# Side-chain replacements in a minibinder against BetI

The binder covers a helical, arginine-rich surface of BetI, an HTH-type transcriptional regulator from Alphaproteobacteria. Acidic, small and nonpolar side chains lie among the arginines. All structures and binding outcomes described here come from a predictive model, and none has been measured in an experiment.

Target sequence: MALTKISDIRRRELRRAAVEVMKREGAAGTTLEKVAQEAGASKGIVLHYFRNKQELFEEAMREANAGLRDDVVRRLKKARSPIERIWAIVEANLGEDVFKPPHGHAWLSLCAEAPREPQLARLQSIFHARMHSNLMSGFRSLVPHSQAERLSLSMSALIDGLWVRLGIGDRTMTSSTATSLARDLLTNALPTIAIPDVTKCEQ

Starting binder, 73 residues: MRRDFSFYNVIDDYLLDNFEDLEPKEVVQIEDFLLEILGFDVSKESFFKELKEIGDLSDERLDALWELYERFR

This is the structural model for those sequences.
């Protein structure tokens, strides 16, 4: 039941290969054959782990989100205030290491598939619930509950919209610009609270 | 296996693979609880009590989650 077996290691390697193919080709251009080539594996090995293209998309979304989750957890352990917790989540989503055009392309193409695929839609709902819970962990200490819920939704929606801009190729949507817009939302909503400096949390 | 990051990845994959019947909020609530208690000395009784309040989890599923937690606590 632990994730230490060779089959689990192989499954994660194939997930990573799928993400790399999607960065280049988008979801529509991703095939089991291309993933096999990327991973240095036979198509038969890929089919052992992923029955079809839709299951491959689910696994790719899980791999991408695992990296985000590890980064969020790492940053939250260092946060010493509610506002630092919120900023940790913003930087994990908008930092230079992750907020790059190939990542946006892959993400947006997967979002386009989700409405037609129940398993992708469920996974997306889990990721949204996780984002909401993380943001609430900071906002609920700063404002009344109903306001915290509205701010959490507003921030998560802003982050999604910024990723849409990144994914459609808006060359003006850099990590710096996206982060500045998220900071503006916080400054307007929490005018008496100092927002952490981007350079302190950039790494 | 690094302590904090291995646990999070293991539990995330385990919940996604084995708890397909849970609502998204319930999955996240279980994850949040496990993250909160990591590194603390929690009794099995308290562990079961808290998780049963999140969802209608069988004792079999609760035992499985306890075994995963025990490996990383």
């Amino acid at each position: 039941m632990a994730l230490t077996k060779i089959s689990d290691i192989r499954r994660r390697e194939l997930r990573r290969a799928a993400v790399e193919v999607m960065k280049r080709e988008g979801a529509a251009g991703t095939t089991l054959e291309k993933v096999a080539q990327e991973a240095g594996a036979s198509k038969g090995i890929v089919l052992h782990y992923f029955r079809n293209k839709q299951e491959l998309f689910e696994e790719a979304m899980r791999e991408a989100n695992a990296g985000l989750r590890d980064d969020v957890v790492r940053r939250l352990k260092k946060a010493r205030s509610p506002i630092e917790r919120i900023w940790a989540i913003v930087e994990a989503n908008l930092g230079e290491d992750v907020f790059k055009p190939p990542h946006g392309h892959a993400w947006l193409s997967l979002c386009a598939e989700a409405p037609r695929e129940p398993q992708l839609a469920r996974l997306q709902s889990i990721f949204h619930a996780r984002m909401h819970s993380n943001l609430m962990s900071g906002f609920r200490s700063l404002v009344p509950h109903s306001q915290a819920e509205r701010l959490s939704l507003s921030m998560s929606a802003l982050i999604d919209g910024l990723w849409v801009r990144l994914g459609i190729g808006d060359r003006t949507m850099t990590s710096s610009t996206a982060t500045s817009l998220a900071r503006d939302l916080l400054t307007n909503a929490l005018p008496t609270i100092a927002i952490p400096d981007v350079t302190k949390c950039e790494q | 296996m690094r302590r904090d990051f291995s646990f999070y990845n293991v539990i995330d994959d385990y919940l996604l693979d084995n708890f397909e019947d849970l609502e998204p909020k319930e999955v996240v609530q279980i994850e949040d609880f496990l993250l909160e208690i990591l590194g603390f000395d929690v009794s099995k009784e308290s562990f079961f009590k808290e998780l049963k309040e999140i969802g209608d989890l069988s004792d079999e599923r609760l035992d499985a989650l306890w075994e995963l937690y025990e490996r990383f606590r």

On the binder's first helix, D12, D13 and D17 form salt bridges with target arginines, N9 hydrogen-bonds to target D70, and Y8 and L16 supply packing. The following loop meets target R122 through its backbone. On the second helix, P24, V27 and V28 cover the target stretch from S125 to R130, while E31 and D32 make polar contacts. Each mutant is built on the running best, initially this design, and compared with it.

## D4E/N9S/F33Y

D4E/N9S/F33Y leaves predicted affinity about the same and is not kept. Binder S9 hydrogen-bonds to target R12, whereas N9 bonded to D70, so one polar contact may simply substitute for another. Binder positions 4 and 33 have no lasting partner before or after. Elsewhere, binder V27 loses target I126, and binder E31 loses target R69.

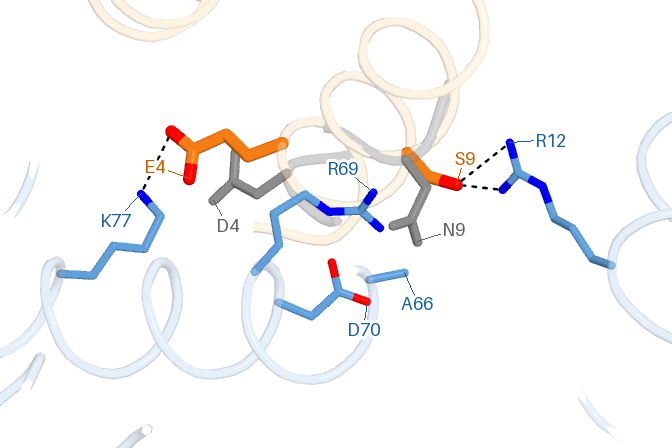
N9S and D4E near target R12, D70 and K77, with old side chains in gray, new ones in orange and target residues in blue. Each close-up shows one of several predicted models, with close polar atoms joined by dashes; the text goes by what most predictions agree on, which may be fewer bonds.

## N9R/D12E

The N9R/D12E mutant is predicted to bind about as tightly as the start, which remains the running best. Binder R9 forms salt bridges with target E63 and D70 and rests against A66 and R12, but the nearby positive charges of R12 and R16 may offset that gain. Binder E12 keeps the aspartate's bridges to target R69 and R130 and packs against R69, which binder E31 ceases to do.

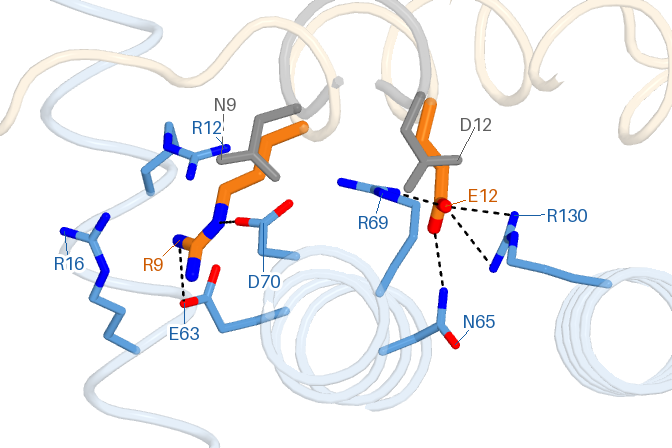
N9R and D12E with target R12, R16, E63, R69, D70 and R130.

## Y8M/N9R/E20P

Predicted affinity is higher with Y8M/N9R/E20P, which becomes the running best. Binder R9 again bridges target E63 and D70 and lies against A66, this time without crowding R12 and R16. In the loop, binder E20 only grazed target R122, whereas P20 makes a backbone hydrogen bond to it, perhaps because proline restricts the loop's shape.

Binder M8 gives up the tyrosine's packing against target R69 and V73, and binder E31 loses its hold on R69. The new contacts plausibly outweigh these losses, though no single replacement can be credited.

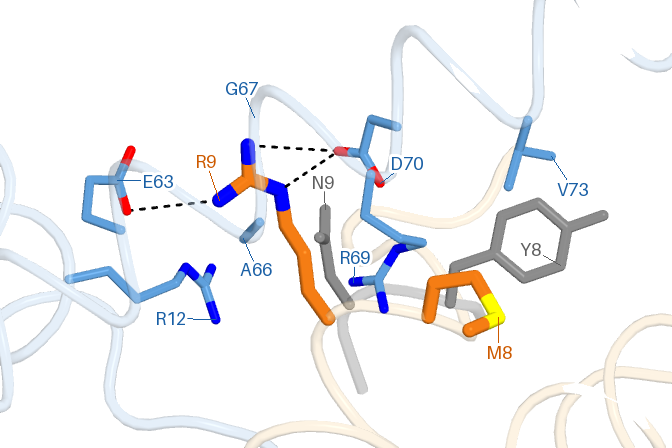
N9R and Y8M with target E63, A66, R69, D70 and V73.

## D32L/E60F

D32L/E60F makes little difference to predicted affinity and is set aside. Leucine cannot reproduce the side-chain hydrogen bond from binder D32 to target S133, and it only brushes S133 and N134. Position 60, on the binder's fourth helix, makes no stable contact either way. Binder E31 regains its bridge to target R69, while binder R9 nears the like charge of target R16. The S133 bond appears dispensable here.

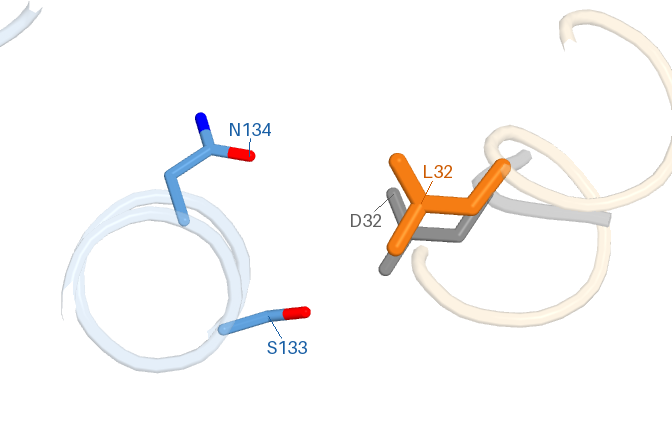
D32L beside target S133 and N134.

## D12E/F19E/V28T

With D12E/F19E/V28T, the design is predicted to bind much more weakly, and the running best stands. The contacts do not explain the drop. Binder E12 bridges target R130 as well as R69, E19 keeps the backbone bond to target R122, and T28 still sits against target A129 and R130. Since D12E was tolerated earlier, the likelier causes are the loss of the loop's aromatic ring or the addition of a hydroxyl at a packing position.

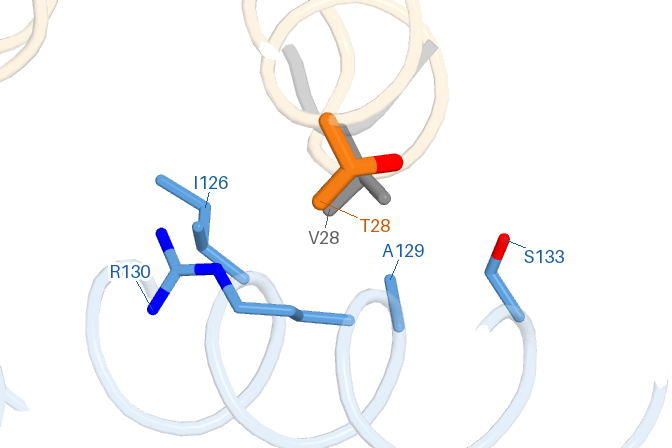
V28T with target I126, A129, R130 and S133.

## S6N/R9K/D32S

Predicted affinity is far lower for S6N/R9K/D32S, so it is discarded. Binder K9 retains a positive charge but loses the arginine's contacts with target E63, A66 and D70, merely skimming R12 and R69. Arginine's broad guanidinium group may span the acidic pair in a way that lysine's amine cannot. Binder S32 also loses the bond to target S133, position 6 stays unengaged, and binder D4 gains packing against target K77.

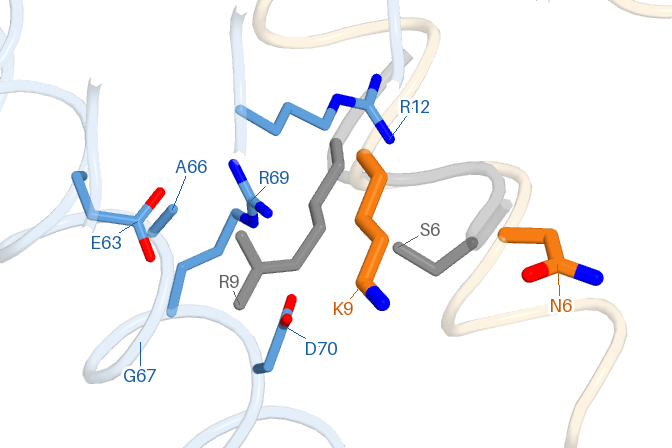
R9K and S6N with target R12, E63, A66, R69 and D70.

## K25A/E31P

K25A/E31P is predicted to bind far more weakly and is not carried forward. Binder position 25 hardly reaches target A129 with either side chain. P31 removes the glutamate's salt bridge to target R130, and binder D32 takes up that arginine while leaving target S133. Proline also lacks a backbone amide hydrogen, so it may distort the second helix.

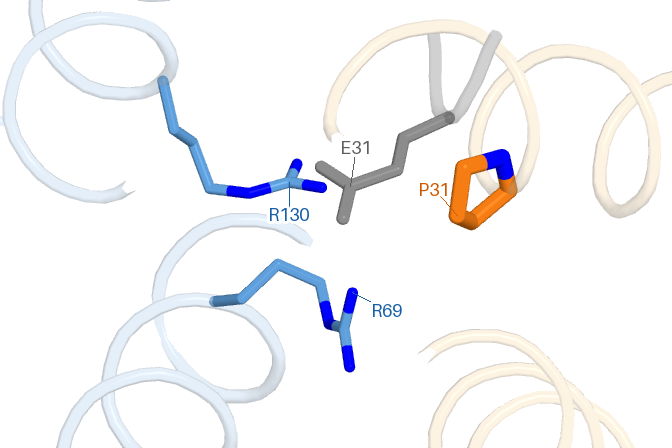
E31P opposite target R69 and R130.

## F19I/E31I

For F19I/E31I, predicted affinity is much lower, and the running best is unchanged. The mutant cannot be placed reliably on the target, so its contacts are unknown. Isoleucine cannot replace the salt bridge from binder E31 to target R130. Binder F19 bonded to target R122 through its backbone, so any cost of losing its ring is probably indirect, through the shape of the loop.

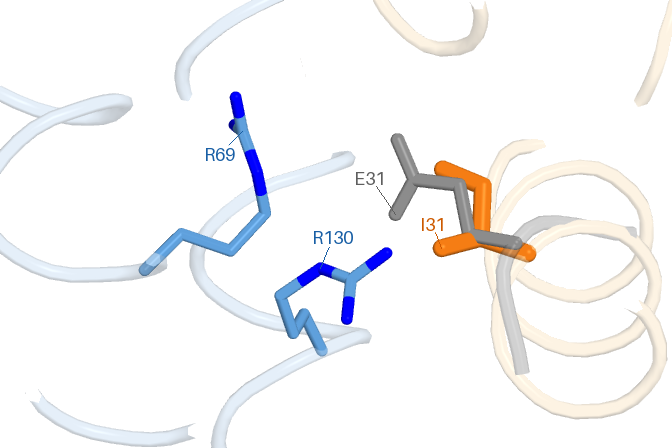
E31I with target R69 and R130.

## D13Y/L16E

D13Y/L16E has roughly the predicted affinity of the running best and does not displace it. Binder Y13 trades the aspartate's bridges to target R15 and R62 for a hydrogen bond to E59 and packing against E59 and R62. Binder E16 stays against target R62 but leaves L123 to pair with R122.

Binder D17 loses its bridge to target R62 and F19 its bond to target R122, while E31 regains target R69. These exchanges appear to balance, suggesting that this patch accepts more than one kind of chemistry.

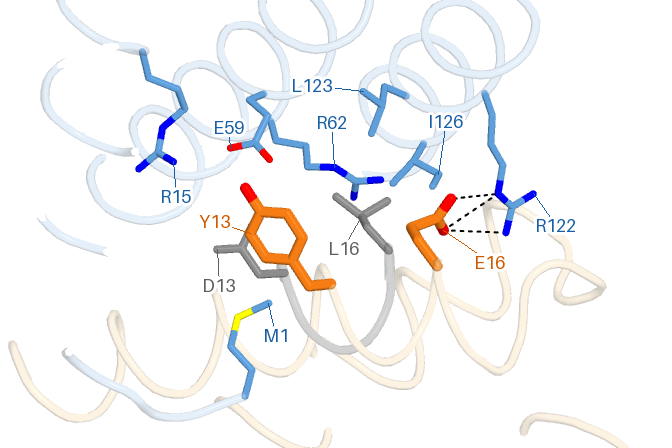
L16E and D13Y with target R15, E59, R62, R122 and L123.

## M8E/P24L

The M8E/P24L mutant is predicted to bind much more weakly and is dropped. No dependable bound arrangement emerges. Binder M8 had only marginal contact with target R69, whereas P24 fitted against target S125 and I126. Proline may suit both that close fit and the start of the second helix, although a cost from the new charge at position 8 cannot be excluded.

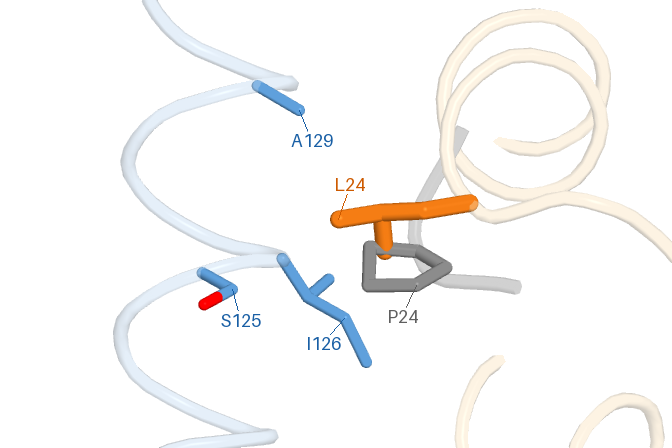
P24L with target S125, I126 and A129.

## S6M/D12E

S6M/D12E is predicted to bind more tightly, and both replacements enter the running best. Binder M6 makes glancing contact with target T4, where serine had no regular partner, and E12 bridges target R69 just as D12 did. Meanwhile, binder R2 approaches the like charge of target K77, and binder D32 loses its bond to target S133. These contacts do not account for the gain, and D12E brought no improvement in its earlier combinations.

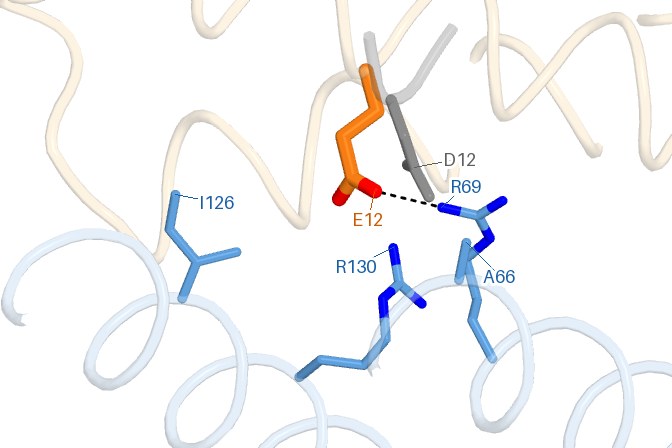
D12E with target A66, R69, I126 and R130.

## D13L/D17V/E31R

D13L/D17V/E31R gives a far lower predicted affinity and is rejected. Its position on the target is too uncertain to assign contacts. Previously, binder D13 bridged target R15 and R62, D17 bridged target R11 and R62, and E31 bridged target R130. Removing these acids together and adding an arginine probably spoils the charge match with this basic surface.

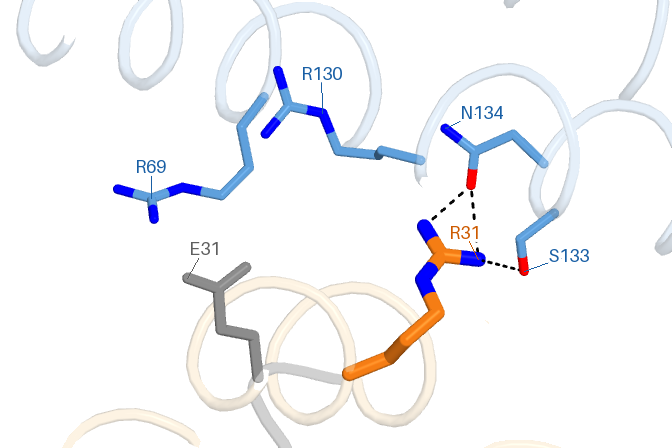
E31R with target R69, R130, S133 and N134.

## P24Y/E31L

Predicted affinity is also much lower with P24Y/E31L, which is not retained. The modelled complex is too uncertain to interpret. A bulky tyrosine may not fit where binder P24 met target S125 and I126, and L31 offers no charge to target R130. Both positions were changed in earlier mutants with large predicted losses, so either could be responsible.

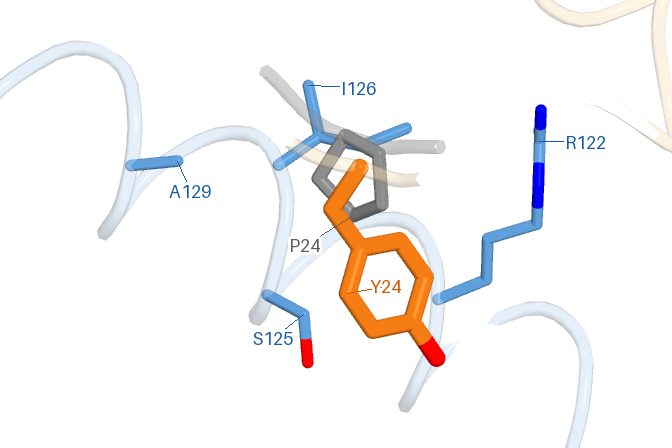
P24Y with target R122, S125, I126 and A129.

## D13E/D21G

D13E/D21G is predicted to bind more weakly, leaving the running best in place. Binder E13 preserves the bridges to target R15 and R62, but nearby binder D17 loses its bridge to target R11. G21 gives up the aspartate's faint contact with target R122. The longer acid may disturb its neighbour, or glycine may loosen the loop; this mutant does not separate the two.

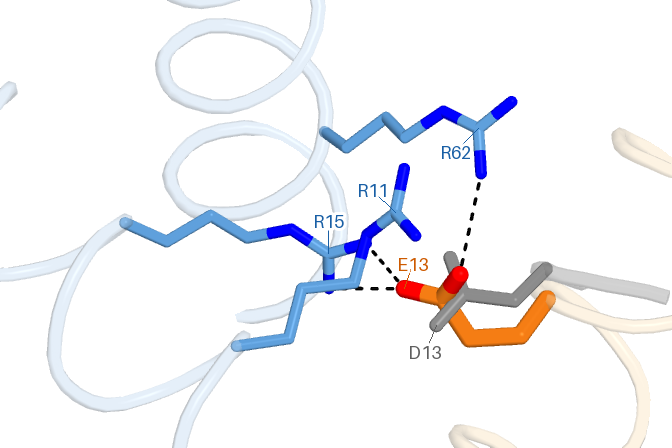
D13E with target R11, R15 and R62.

## Y14E/D32N

With Y14E/D32N, predicted affinity is higher, and the mutant becomes the running best. Binder N32 hydrogen-bonds to target S133, which D32 scarcely reached in this background. Position 14 has no persistent target contact as either tyrosine or glutamate. The restored bond is a plausible contributor, but E14 could also help through long-range attraction to the basic surface.

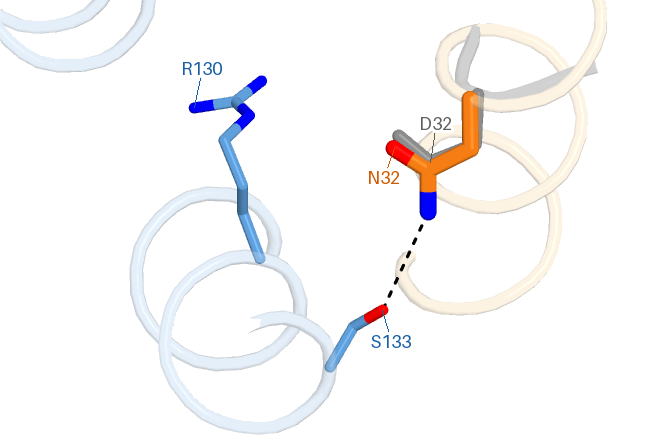
D32N beside target R130 and S133.

## M6E/E14Y/L68I

M6E/E14Y/L68I leaves predicted affinity essentially unchanged and is not adopted. Binder E6 forms a salt bridge with target R12, which M6 only grazed, but binder D13 loses its own bridge to that arginine. The target residue seems merely to change partners. Binder positions 14 and 68 remain without stable contacts. Restoring Y14 at no net cost hints that N32 mattered more in the preceding mutant, although the accompanying replacements leave this open.

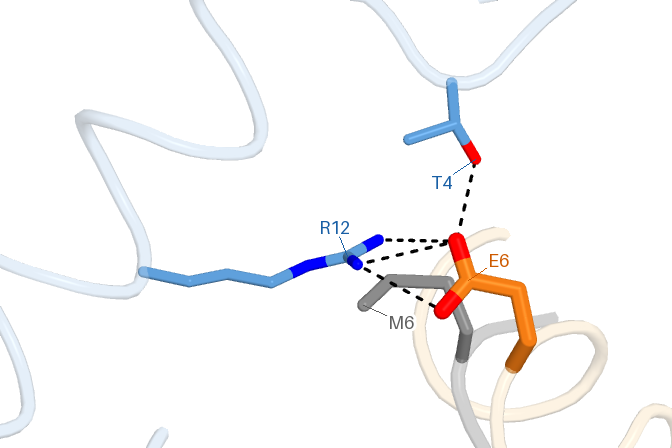
M6E with target T4 and R12.

## E12R/F19L

The E12R/F19L mutant is predicted to bind far more weakly, and the running best stays as it is. The model finds no trustworthy placement for it, so the new contacts are unknown. In the running best, binder E12 bridges target R69 and R130, and an arginine there would probably turn that attraction into repulsion. Leucine at binder position 19 may also alter the loop, where F19 makes a backbone hydrogen bond to target R122. Either replacement, or both, could account for the drop.

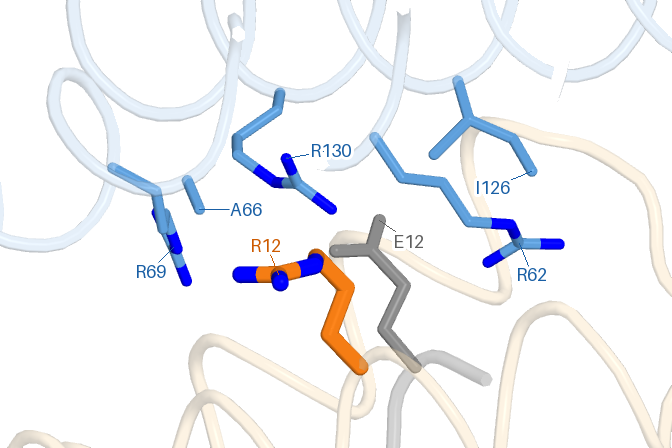
E12R with target R62, A66, R69, I126 and R130.

## The resulting design

The overall best is S6M/Y8M/N9R/D12E/Y14E/E20P/D32N. It is predicted to bind far more tightly than the starting design, and its interface is modelled with confidence.

Final sequence: MRRDFMFMRVIEDELLDNFPDLEPKEVVQIENFLLEILGFDVSKESFFKELKEIGDLSDERLDALWELYERFR

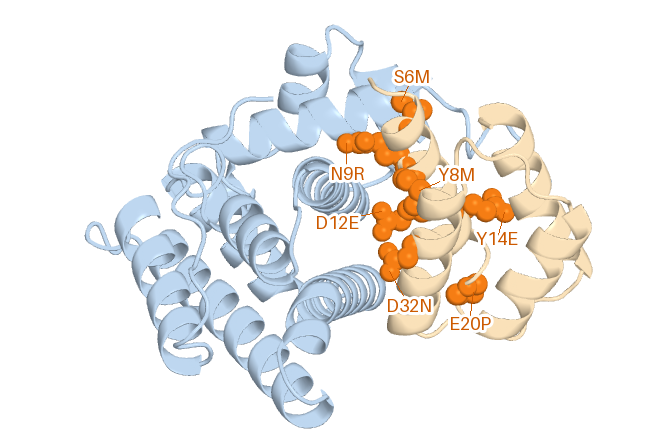
The whole final complex, with the target in pale blue, the binder in pale orange and the side chains that differ from the start as orange spheres.

## What this BetI surface wants from a binder

The predictions favor acidic side chains facing the target's arginines. Binder E12 pairs with target R69 and R130, D13 with target R12, R15 and R62, D17 with target R11 and R62, and E31 with target R130. The target's acidic pair, E63 and D70, is best matched by arginine at binder position 9, although those bridges do not guarantee a higher predicted affinity.

The favored design also provides nonpolar packing, with binder F5 and L35 against target V73, L16 against target R62 and L123, and the compact P24, V27 and V28 along target S125 to R130. Its loop contains F19 and P20 and offers backbone hydrogen bonds to target R122. Binder N32 bonds to target S133, a contact that appears optional.

The predictions disfavor stripping several acids at once. Large predicted losses also accompany lysine at binder position 9, arginine at 12, threonine at 28, bulky residues at 24 and every tested replacement of F19 or E31. Each of these came with other replacements, so the patterns that recur at positions 19, 24 and 31 are the firmest guides.